# Designing a minibinder against Desgi_3357

The target is the UPF0251 protein Desgi_3357, from Desulfallaceae.

Target sequence: MPRPRKRRRVGFLPRVTYFQPVGLDEEFREELITVDEIEALRLKDMQGLDQENCAEHMDIAQSTFQRILTSARKKLSTAILEGKAIRIEGGDYKLMPYKLECDDCGHDWIKTNWSYPDDAIDCPRCGGKGKKWRGR

Starting binder: GKAEEAESLIQRLGRALFRLQEEQEESKSIPVPKEVLEEYQILIEKFKEGKEKYPMRAEDYQNLIDFAEFLYNTGKRRIEKAEKAAQ

Modelled complex:
């Protein structure tokens, strides 16, 4: 029996999933950047991890990580240089559980699933709309 | 109720899993102790039992299983890499 294909591990969903150029009165074309592609950008280009650590975080081979990163960089550059909107959705990924901590009361809890963008993160102890603790 | 039981078990086992992850991260320049890998395997079995017992939360238990398997495999690879470097 072949082993099931592993989905890319993603530890963060962006809060905004649609970006559009300002000042255009017409429909603009979109670049579709997948959730796993955004994660590759986050780990490599925002957080500055080396390729081996990035691949480990996403639970994929280094060559797979490089392909995802290259695609993500091309799509982002294209959107900026050609004036396209950016839509973030889709991809072959799996959200991992995360430990959250309330900035208001200090309670921590395990969040095992996300329903983005509809998922408001309220502290289950105090009800505060404190900041999610993500990615250190 | 069953929903509260399922949530309580998720939180209890999930906290144990994140404590093991912290222990593994503290040892990242040293091979992960094999006892940590054994504890991951124990938690994976408990998550599988929870998934069966609380089908209304099966996706949450599955996400925890997958995360625990990821942590286990990461630690196992570090041990194997360290053993090869010692040759």
């Amino acid at each position: 029996m072949p082993r099931p294909r592993k989905r890319r591990r993603v530890g963060f969903l962006p809060r905004v999933t649609y970006f559009q150029p300002v000042g255009l009165d017409e429909e603009f074309r979109e670049e579709l950047i997948t959730v796993d592609e955004i994660e590759a950008l986050r780990l490599k280009d925002m957080q500055g991890l080396d390729q081996e650590n990035c691949a480990e975080h996403m639970d994929i081979a280094q060559s797979t990580f490089q392909r995802i990163l290259t695609s993500a960089r091309k799509k982002l550059s294209t959107a900026i240089l050609e004036g396209k909107a950016i839509r973030i959705e889709g991809g072959d990924y799996k959200l991992m559980p995360y430990k959250l901590e309330c900035d208001d009361c200090g309670h921590d809890w395990i969040k095992t699933n996300w329903s983005y963008p509809d998922d408001a993160i309220d502290c289950p102890r105090c009800g505060g709309k404190g900041k999610k603790w993500r990615g250190r | 109720g069953k929903a509260e039981e399922a949530e309580s078990l998720i939180q209890r086992l999930g906290r144990a899993l994140f404590r093991l992850q912290e222990e593994q991260e503290e040892s990242k320049s040293i091979p992960v102790p094999k006892e940590v890998l054994e504890e991951y395997q124990i938690l994976i079995e408990k998550f599988k039992e929870g998934k069966e017992k609380y089908p209304m939360r099966a996706e949450d238990y599955q996400n925890l299983i997958d995360f625990a398997e990821f942590l286990y495999n990461t630690g196992k690879r570090r041990i194997e890499k360290a053993e090869k470097a010692a040759q």

Every structure and outcome here is a computational prediction, and none comes from an assay.

## Round 1: Q11I/F18L

We begin with Q11I/F18L in the binder's first helix, which is predicted to destabilize the complex. Gln11 rests against the target's Ile110 and hydrogen-bonds to its backbone. Isoleucine cannot make that bond, and leans on the target's Trp109 instead. Phe18 lies across the target's Pro97, Tyr98, Lys99 and Ile110, which the smaller leucine only grazes. Either loss could matter, and we keep the starting binder as the working design.

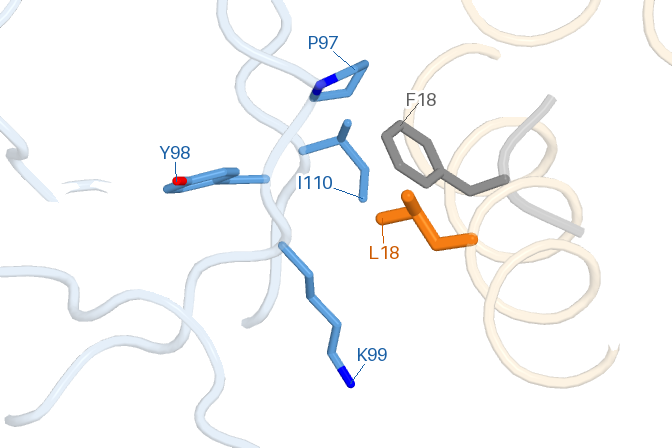
F18L beside the target's Pro97, Tyr98, Lys99 and Ile110, with the old side chain gray, the new one orange and target residues blue. Only one of the repeated predictions is pictured each time, with dashes for its possible hydrogen bonds; a bond that most other predictions lack is treated as absent in the text.

## Round 2: I10M/E22L

With I10M/E22L, predicted binding is essentially unchanged. Methionine, like Ile10, only brushes the target's Thr112, while leucine gives up Glu22's salt bridge to the target's Lys99. Elsewhere, the binder's Arg15 loses its bonds to the target's Asp108, and the binder's Glu59 its hydrogen bond to Asn113. These polar links may be worth little here, perhaps because water competes for them. Neither substitution is kept.

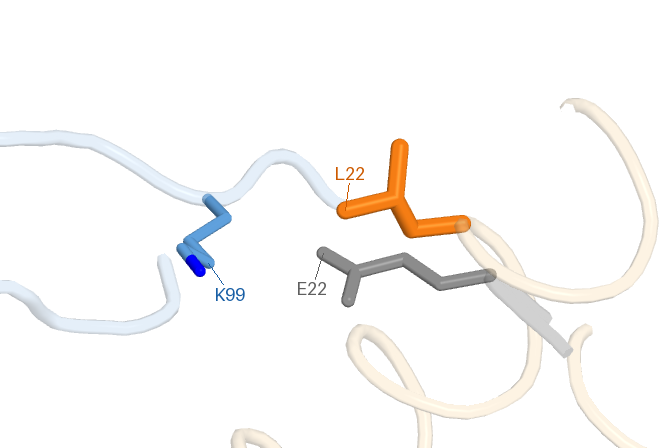
E22L near the target's Lys99.

## Round 3: G14L/R15Y

The calculation strongly disfavors G14L/R15Y and finds no reliable placement for the binder. In the working design, Gly14 just reaches the target's Ile110, while Arg15 lies against that residue and binds Asp108 through a salt bridge and a backbone hydrogen bond. Leucine may be too bulky for glycine's place, and tyrosine lacks arginine's charge, but without a trustworthy structure these remain guesses.

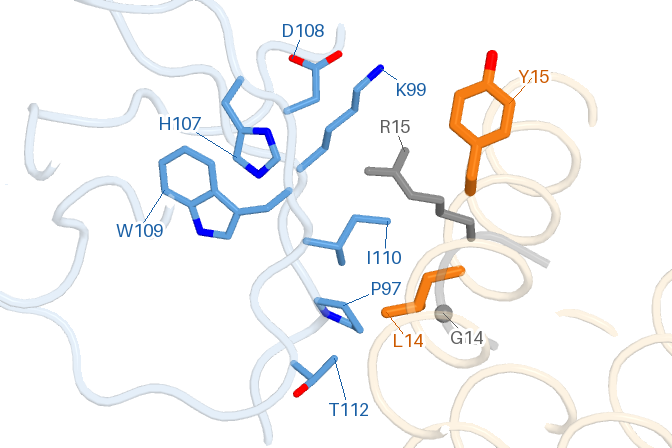
R15Y and G14L near the target's His107, Asp108, Trp109 and Ile110.

## Round 4: Q21H/E23L

Q21H/E23L is predicted to stabilize the complex. Neither Gln21 nor Glu23, both in the first helix, has a lasting contact with the target. His21 now settles against the target's Arg136, a reasonable pairing of a ring with a flat guanidinium group. Leu23 makes no steady contact, though leucine suits a helix and could help indirectly. We cannot divide the credit, and both substitutions enter the working design.

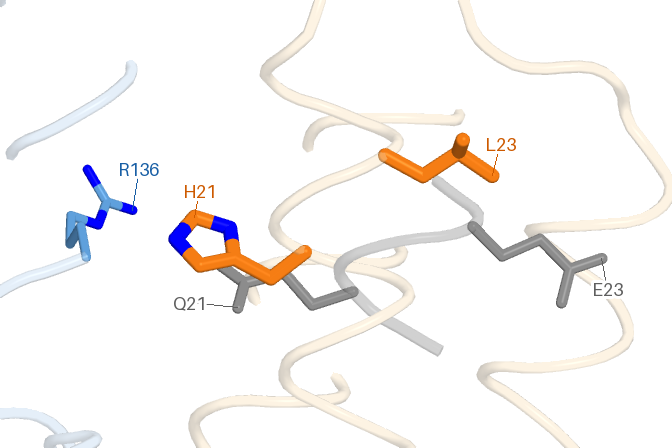
Q21H and E23L, shown with the target's Arg136.

## Round 5: H21D/D66V

Next comes H21D/D66V, which is predicted to bind far worse. Asp21 turns the contact with the target's Arg136 into a salt bridge. In the third helix, however, valine removes Asp66's salt bridge to the target's Lys94. The binder shifts, its Phe70 leaving the target's Arg9 and Asp59, and its Thr74 leaving Glu56. An attractive new charge pair evidently need not make up for a displaced helix.

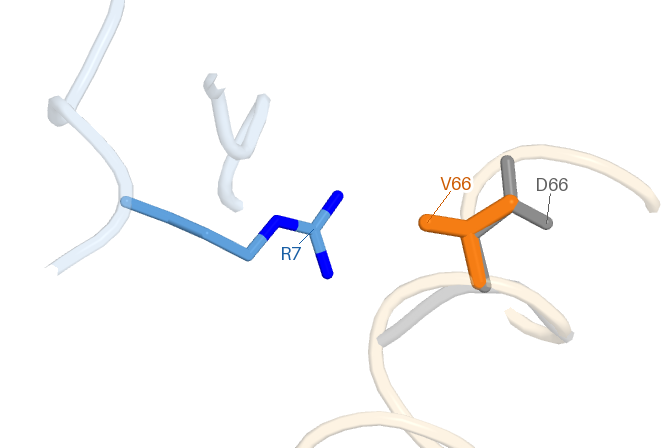
D66V near the target's Arg7, with the old binder laid onto the new pose.

## Round 6: R15K/F70W

The calculation is about neutral on R15K/F70W. Lysine preserves Arg15's bonds to the target's Asp108 and its contact with Ile110. Tryptophan, like Phe70, sits against the target's Arg9, His57 and Asp59, and it adds contact with Met96 and a hydrogen bond to the backbone of Glu56. Both positions seem to tolerate similar chemistry, but the additions bring no net gain, so the working design stands.

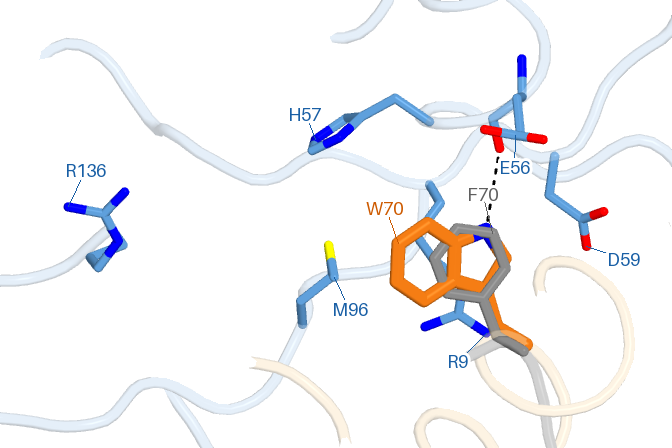
F70W among the target's Arg9, Glu56, His57, Asp59 and Met96.

## Round 7: F18K/K81Y

F18K/K81Y is predicted to destabilize the complex severely. Lysine at 18 abandons the patch formed by the target's Pro97, Tyr98, Lys99 and Ile110, where a charged chain is probably a poor substitute for a nonpolar ring. Tyrosine at 81, in the third helix, loses the salt bridge to the target's Glu52. Neither new residue holds on to the target, and the binder adopts a different pose.

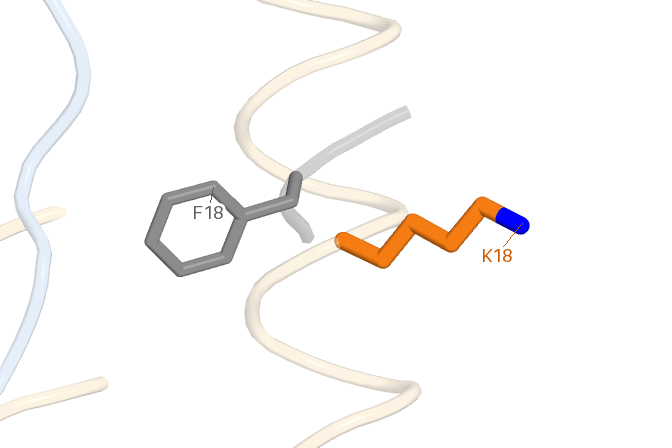
F18K with the old binder laid onto the new pose, where no target residue is close enough to be drawn.

## Round 8: R15N/F18L

R15N/F18L is disfavored by the calculation. Asn15, short and uncharged, still meets the target's Ile110 but no longer binds Asp108. Leu18 retains only Ile110 from the patch that phenylalanine covers. The binder's Glu22 also lets go of the target's Lys99, while its Glu25 gains a hydrogen bond to His57. As in round 1, leucine appears too small for the site, although again it is not the only change.

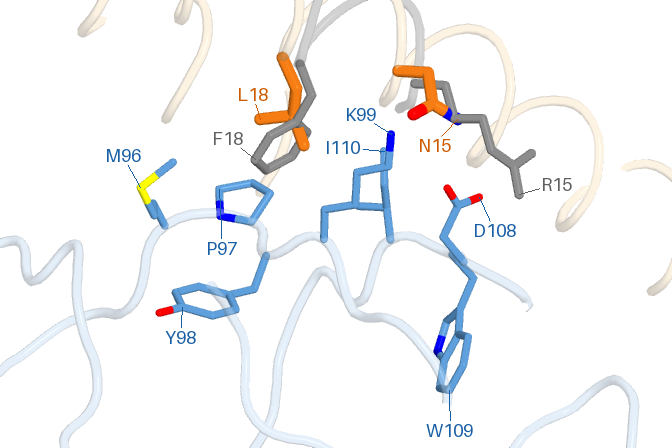
F18L and R15N near the target's Pro97, Tyr98, Lys99, Asp108 and Ile110.

## Round 9: F18Q/F70Y

A binder carrying F18Q/F70Y is predicted to bind worse. Of Phe18's partners on the target, polar glutamine keeps only Lys99. Tyr70 stays against the target's Arg9 and Asp59, and trades close packing with His57 for hydrogen bonds to the backbone of Glu56 and His57. Since another aromatic residue seems tolerated at 70, the missing ring at 18 is the likelier cause.

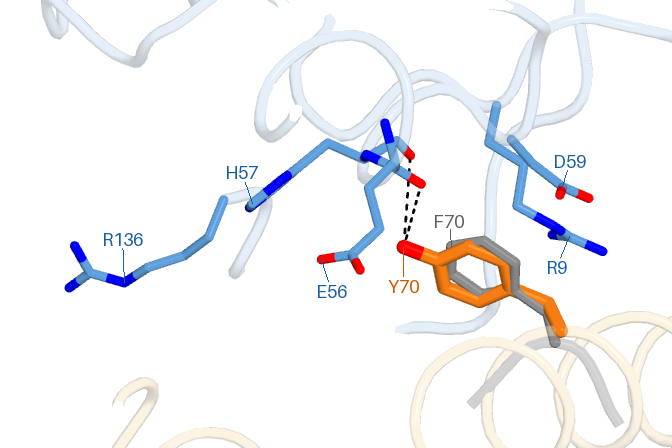
F70Y beside the target's Arg9, Glu56, His57 and Asp59.

## Round 10: Q62D/T74I

Q62D/T74I, in the third helix, is favored by the calculation. Position 62 has no steady target contact before or after. Ile74 rests against the target's Glu56 as threonine does, perhaps covering its methylene groups better.

Other contacts adjust. The binder's Asp66 gains a salt bridge to the target's Arg9, Phe70 reaches Met96, and Glu25 hydrogen-bonds to His57, while Arg15 slips off Ile110. The benefit may come from this broader reseating, and both substitutions join the working design.

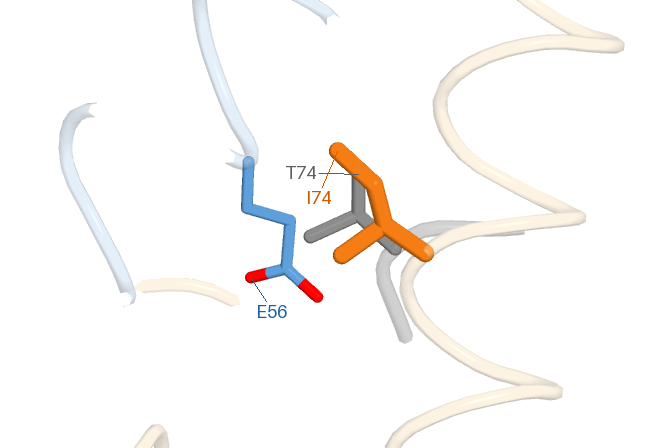
T74I against the target's Glu56.

## Round 11: D60E/R78K

Both substitutions in D60E/R78K preserve charge, and the pair is predicted to weaken binding. Asp60 nestles against the target's Thr112 and Asn113 and hydrogen-bonds to both, whereas the longer glutamate holds only Thr112. Arg78 forms a salt bridge with the target's Glu56, which lysine scarcely reaches. Length and shape seem to matter in this part of the third helix, as well as charge.

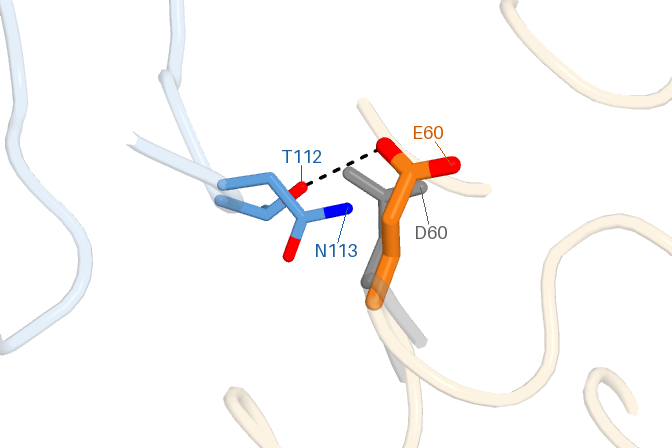
D60E beside the target's Thr112 and Asn113.

## Round 12: E25D/R78E

For E25D/R78E, the calculation predicts a large loss of stability. Shortening Glu25 exchanges its hydrogen bond to the target's His57 for a salt bridge to Arg136. Reversing the charge at 78 removes the bridge to the target's Glu56, and may repel that acidic helix. The binder's Arg77 picks up the target's Glu52 and Asn53, but its Lys81 loses Glu52 and its Phe70 loses Asp59.

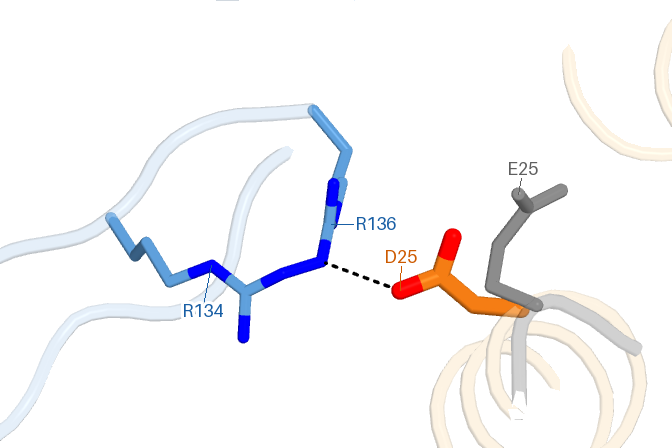
E25D near the target's Arg134 and Arg136, with the old binder laid onto the new pose.

## Round 13: G14I/E59I

G14I/E59I is strongly disfavored by the calculation. Ile59, like the glutamate it replaces, only skims the target's loop at Asn113. Ile14 makes fuller contact with the target's Ile110 than glycine does, but the binder's Gln11 loses its packing there and Arg15 loses its bonds to Asp108. Together with round 3, this suggests that bulk at 14 pushes the first helix away from the target's strand.

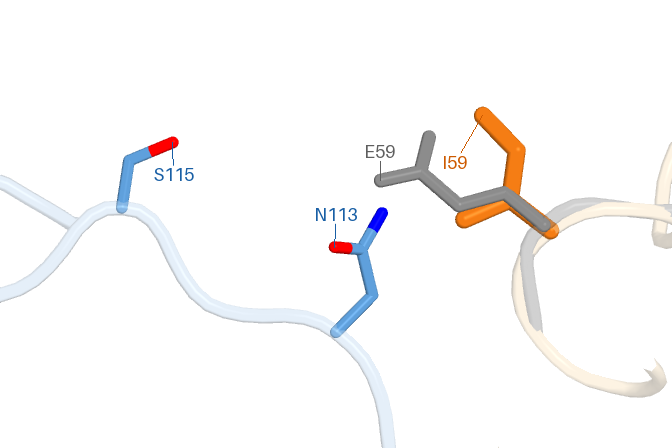
E59I near the target's Asn113 and Ser115.

## Round 14: F18Y/L64T

The calculation has F18Y/L64T binding worse than the working design. Tyr18 keeps the target's Tyr98, Lys99 and Ile110 but loses Pro97. Leu64, in the third helix, fits against the target's Pro97 and Thr112, which the smaller, more polar threonine hardly contacts. Both substitutions thus loosen the cover over the same proline, a plausible reason for the result.

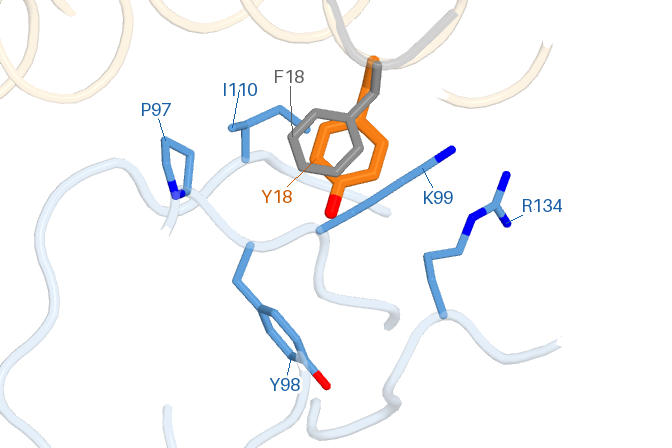
F18Y among the target's Pro97, Tyr98, Lys99, Ile110 and Arg134.

## Round 15: E25K/E59F

E25K/E59F is predicted to destabilize the complex. Lys25 gives up glutamate's hydrogen bond to the target's His57 and only glances off Trp133, and the binder's Glu22 loses its bridge to Lys99. Phe59 finds no more than a faint contact with the target's Asn113. As with isoleucine, a nonpolar group at 59 apparently has little to bury itself against.

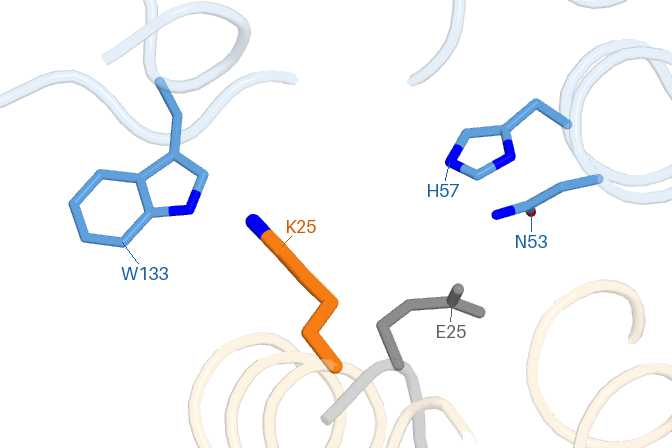
E25K near the target's Asn53, His57 and Trp133.

## Round 16: D60Y/F70D

D60Y/F70D is predicted to bind much worse. Tyrosine loses Asp60's hydrogen bonds to the target's Thr112 and Asn113. Asp70 forms salt bridges with the target's Arg9 and Lys94, but it gives up the ring's contacts with His57 and Met96 and sits close to the like charge of Asp59.

The binder's Asn63 moves against the target's Thr112, while Glu25, Asp66 and Ile74 lose their respective partners, His57, Arg9 and Glu56. The new bridges probably cost more than they return, and the pair is dropped.

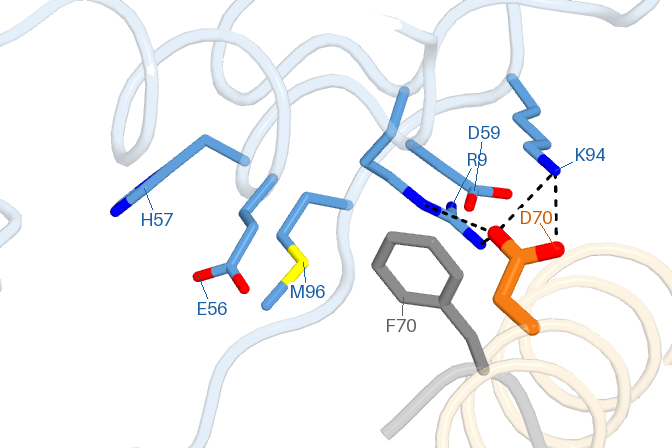
F70D among the target's Arg9, Glu56, His57, Asp59, Lys94 and Met96.

## The resulting design

The best design overall is the one from round 10, carrying Q21H/E23L/Q62D/T74I. It is predicted to bind far better than the starting binder, and its interface is modelled with confidence. Of its new residues, only Ile74 is among the steady contacts in the final model, so the contacts explain the gain only in part.

Final binder: GKAEEAESLIQRLGRALFRLHELQEESKSIPVPKEVLEEYQILIEKFKEGKEKYPMRAEDYDNLIDFAEFLYNIGKRRIEKAEKAAQ

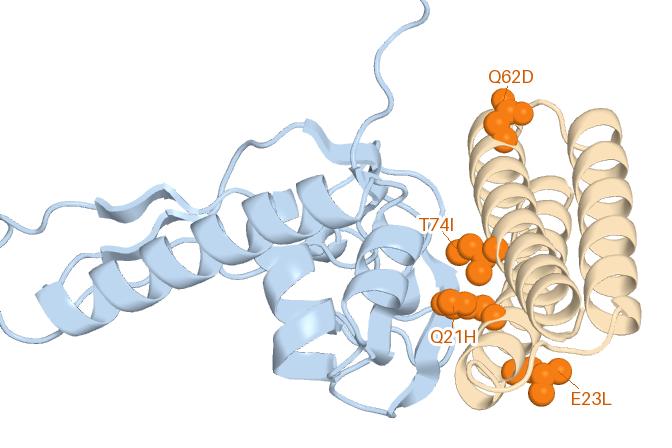
The final complex, with the target pale blue, the binder pale orange and the side chains that differ from the start as orange spheres.

## What this target wants

The predictions favor a nonpolar center around the target's Pro97, covered by the binder's Phe18, Leu64 and Phe67, the last of which is never varied. Every design that replaces Phe18 fares worse, though always with a second substitution. Position 70 appears to need an aromatic ring against the target's Arg9, His57, Asp59 and Met96, with tryptophan tolerated. Isoleucine suits position 74, against the target's Glu56.

Around that center, the calculation favors polar side chains of the proper reach. In the first helix, these are Gln11 for the backbone of the target's Ile110, arginine or lysine at 15 for Asp108, and Glu25 for His57. In the third, they are Asp60 for the target's Thr112 and Asn113, Asn63 for the backbone of Thr112, Asp66 for Arg9, and Arg78 and Lys81 for Glu56 and Glu52. The binder's Glu22 bridge to Lys99 looks more dispensable.

As far as paired substitutions can tell us, the predictions argue against bulk at 14, nonpolar groups at 59, an acid at 78, and a charge in place of the ring at 18 or 70. They favor keeping both helices seated over gaining a new salt bridge at the expense of existing contacts.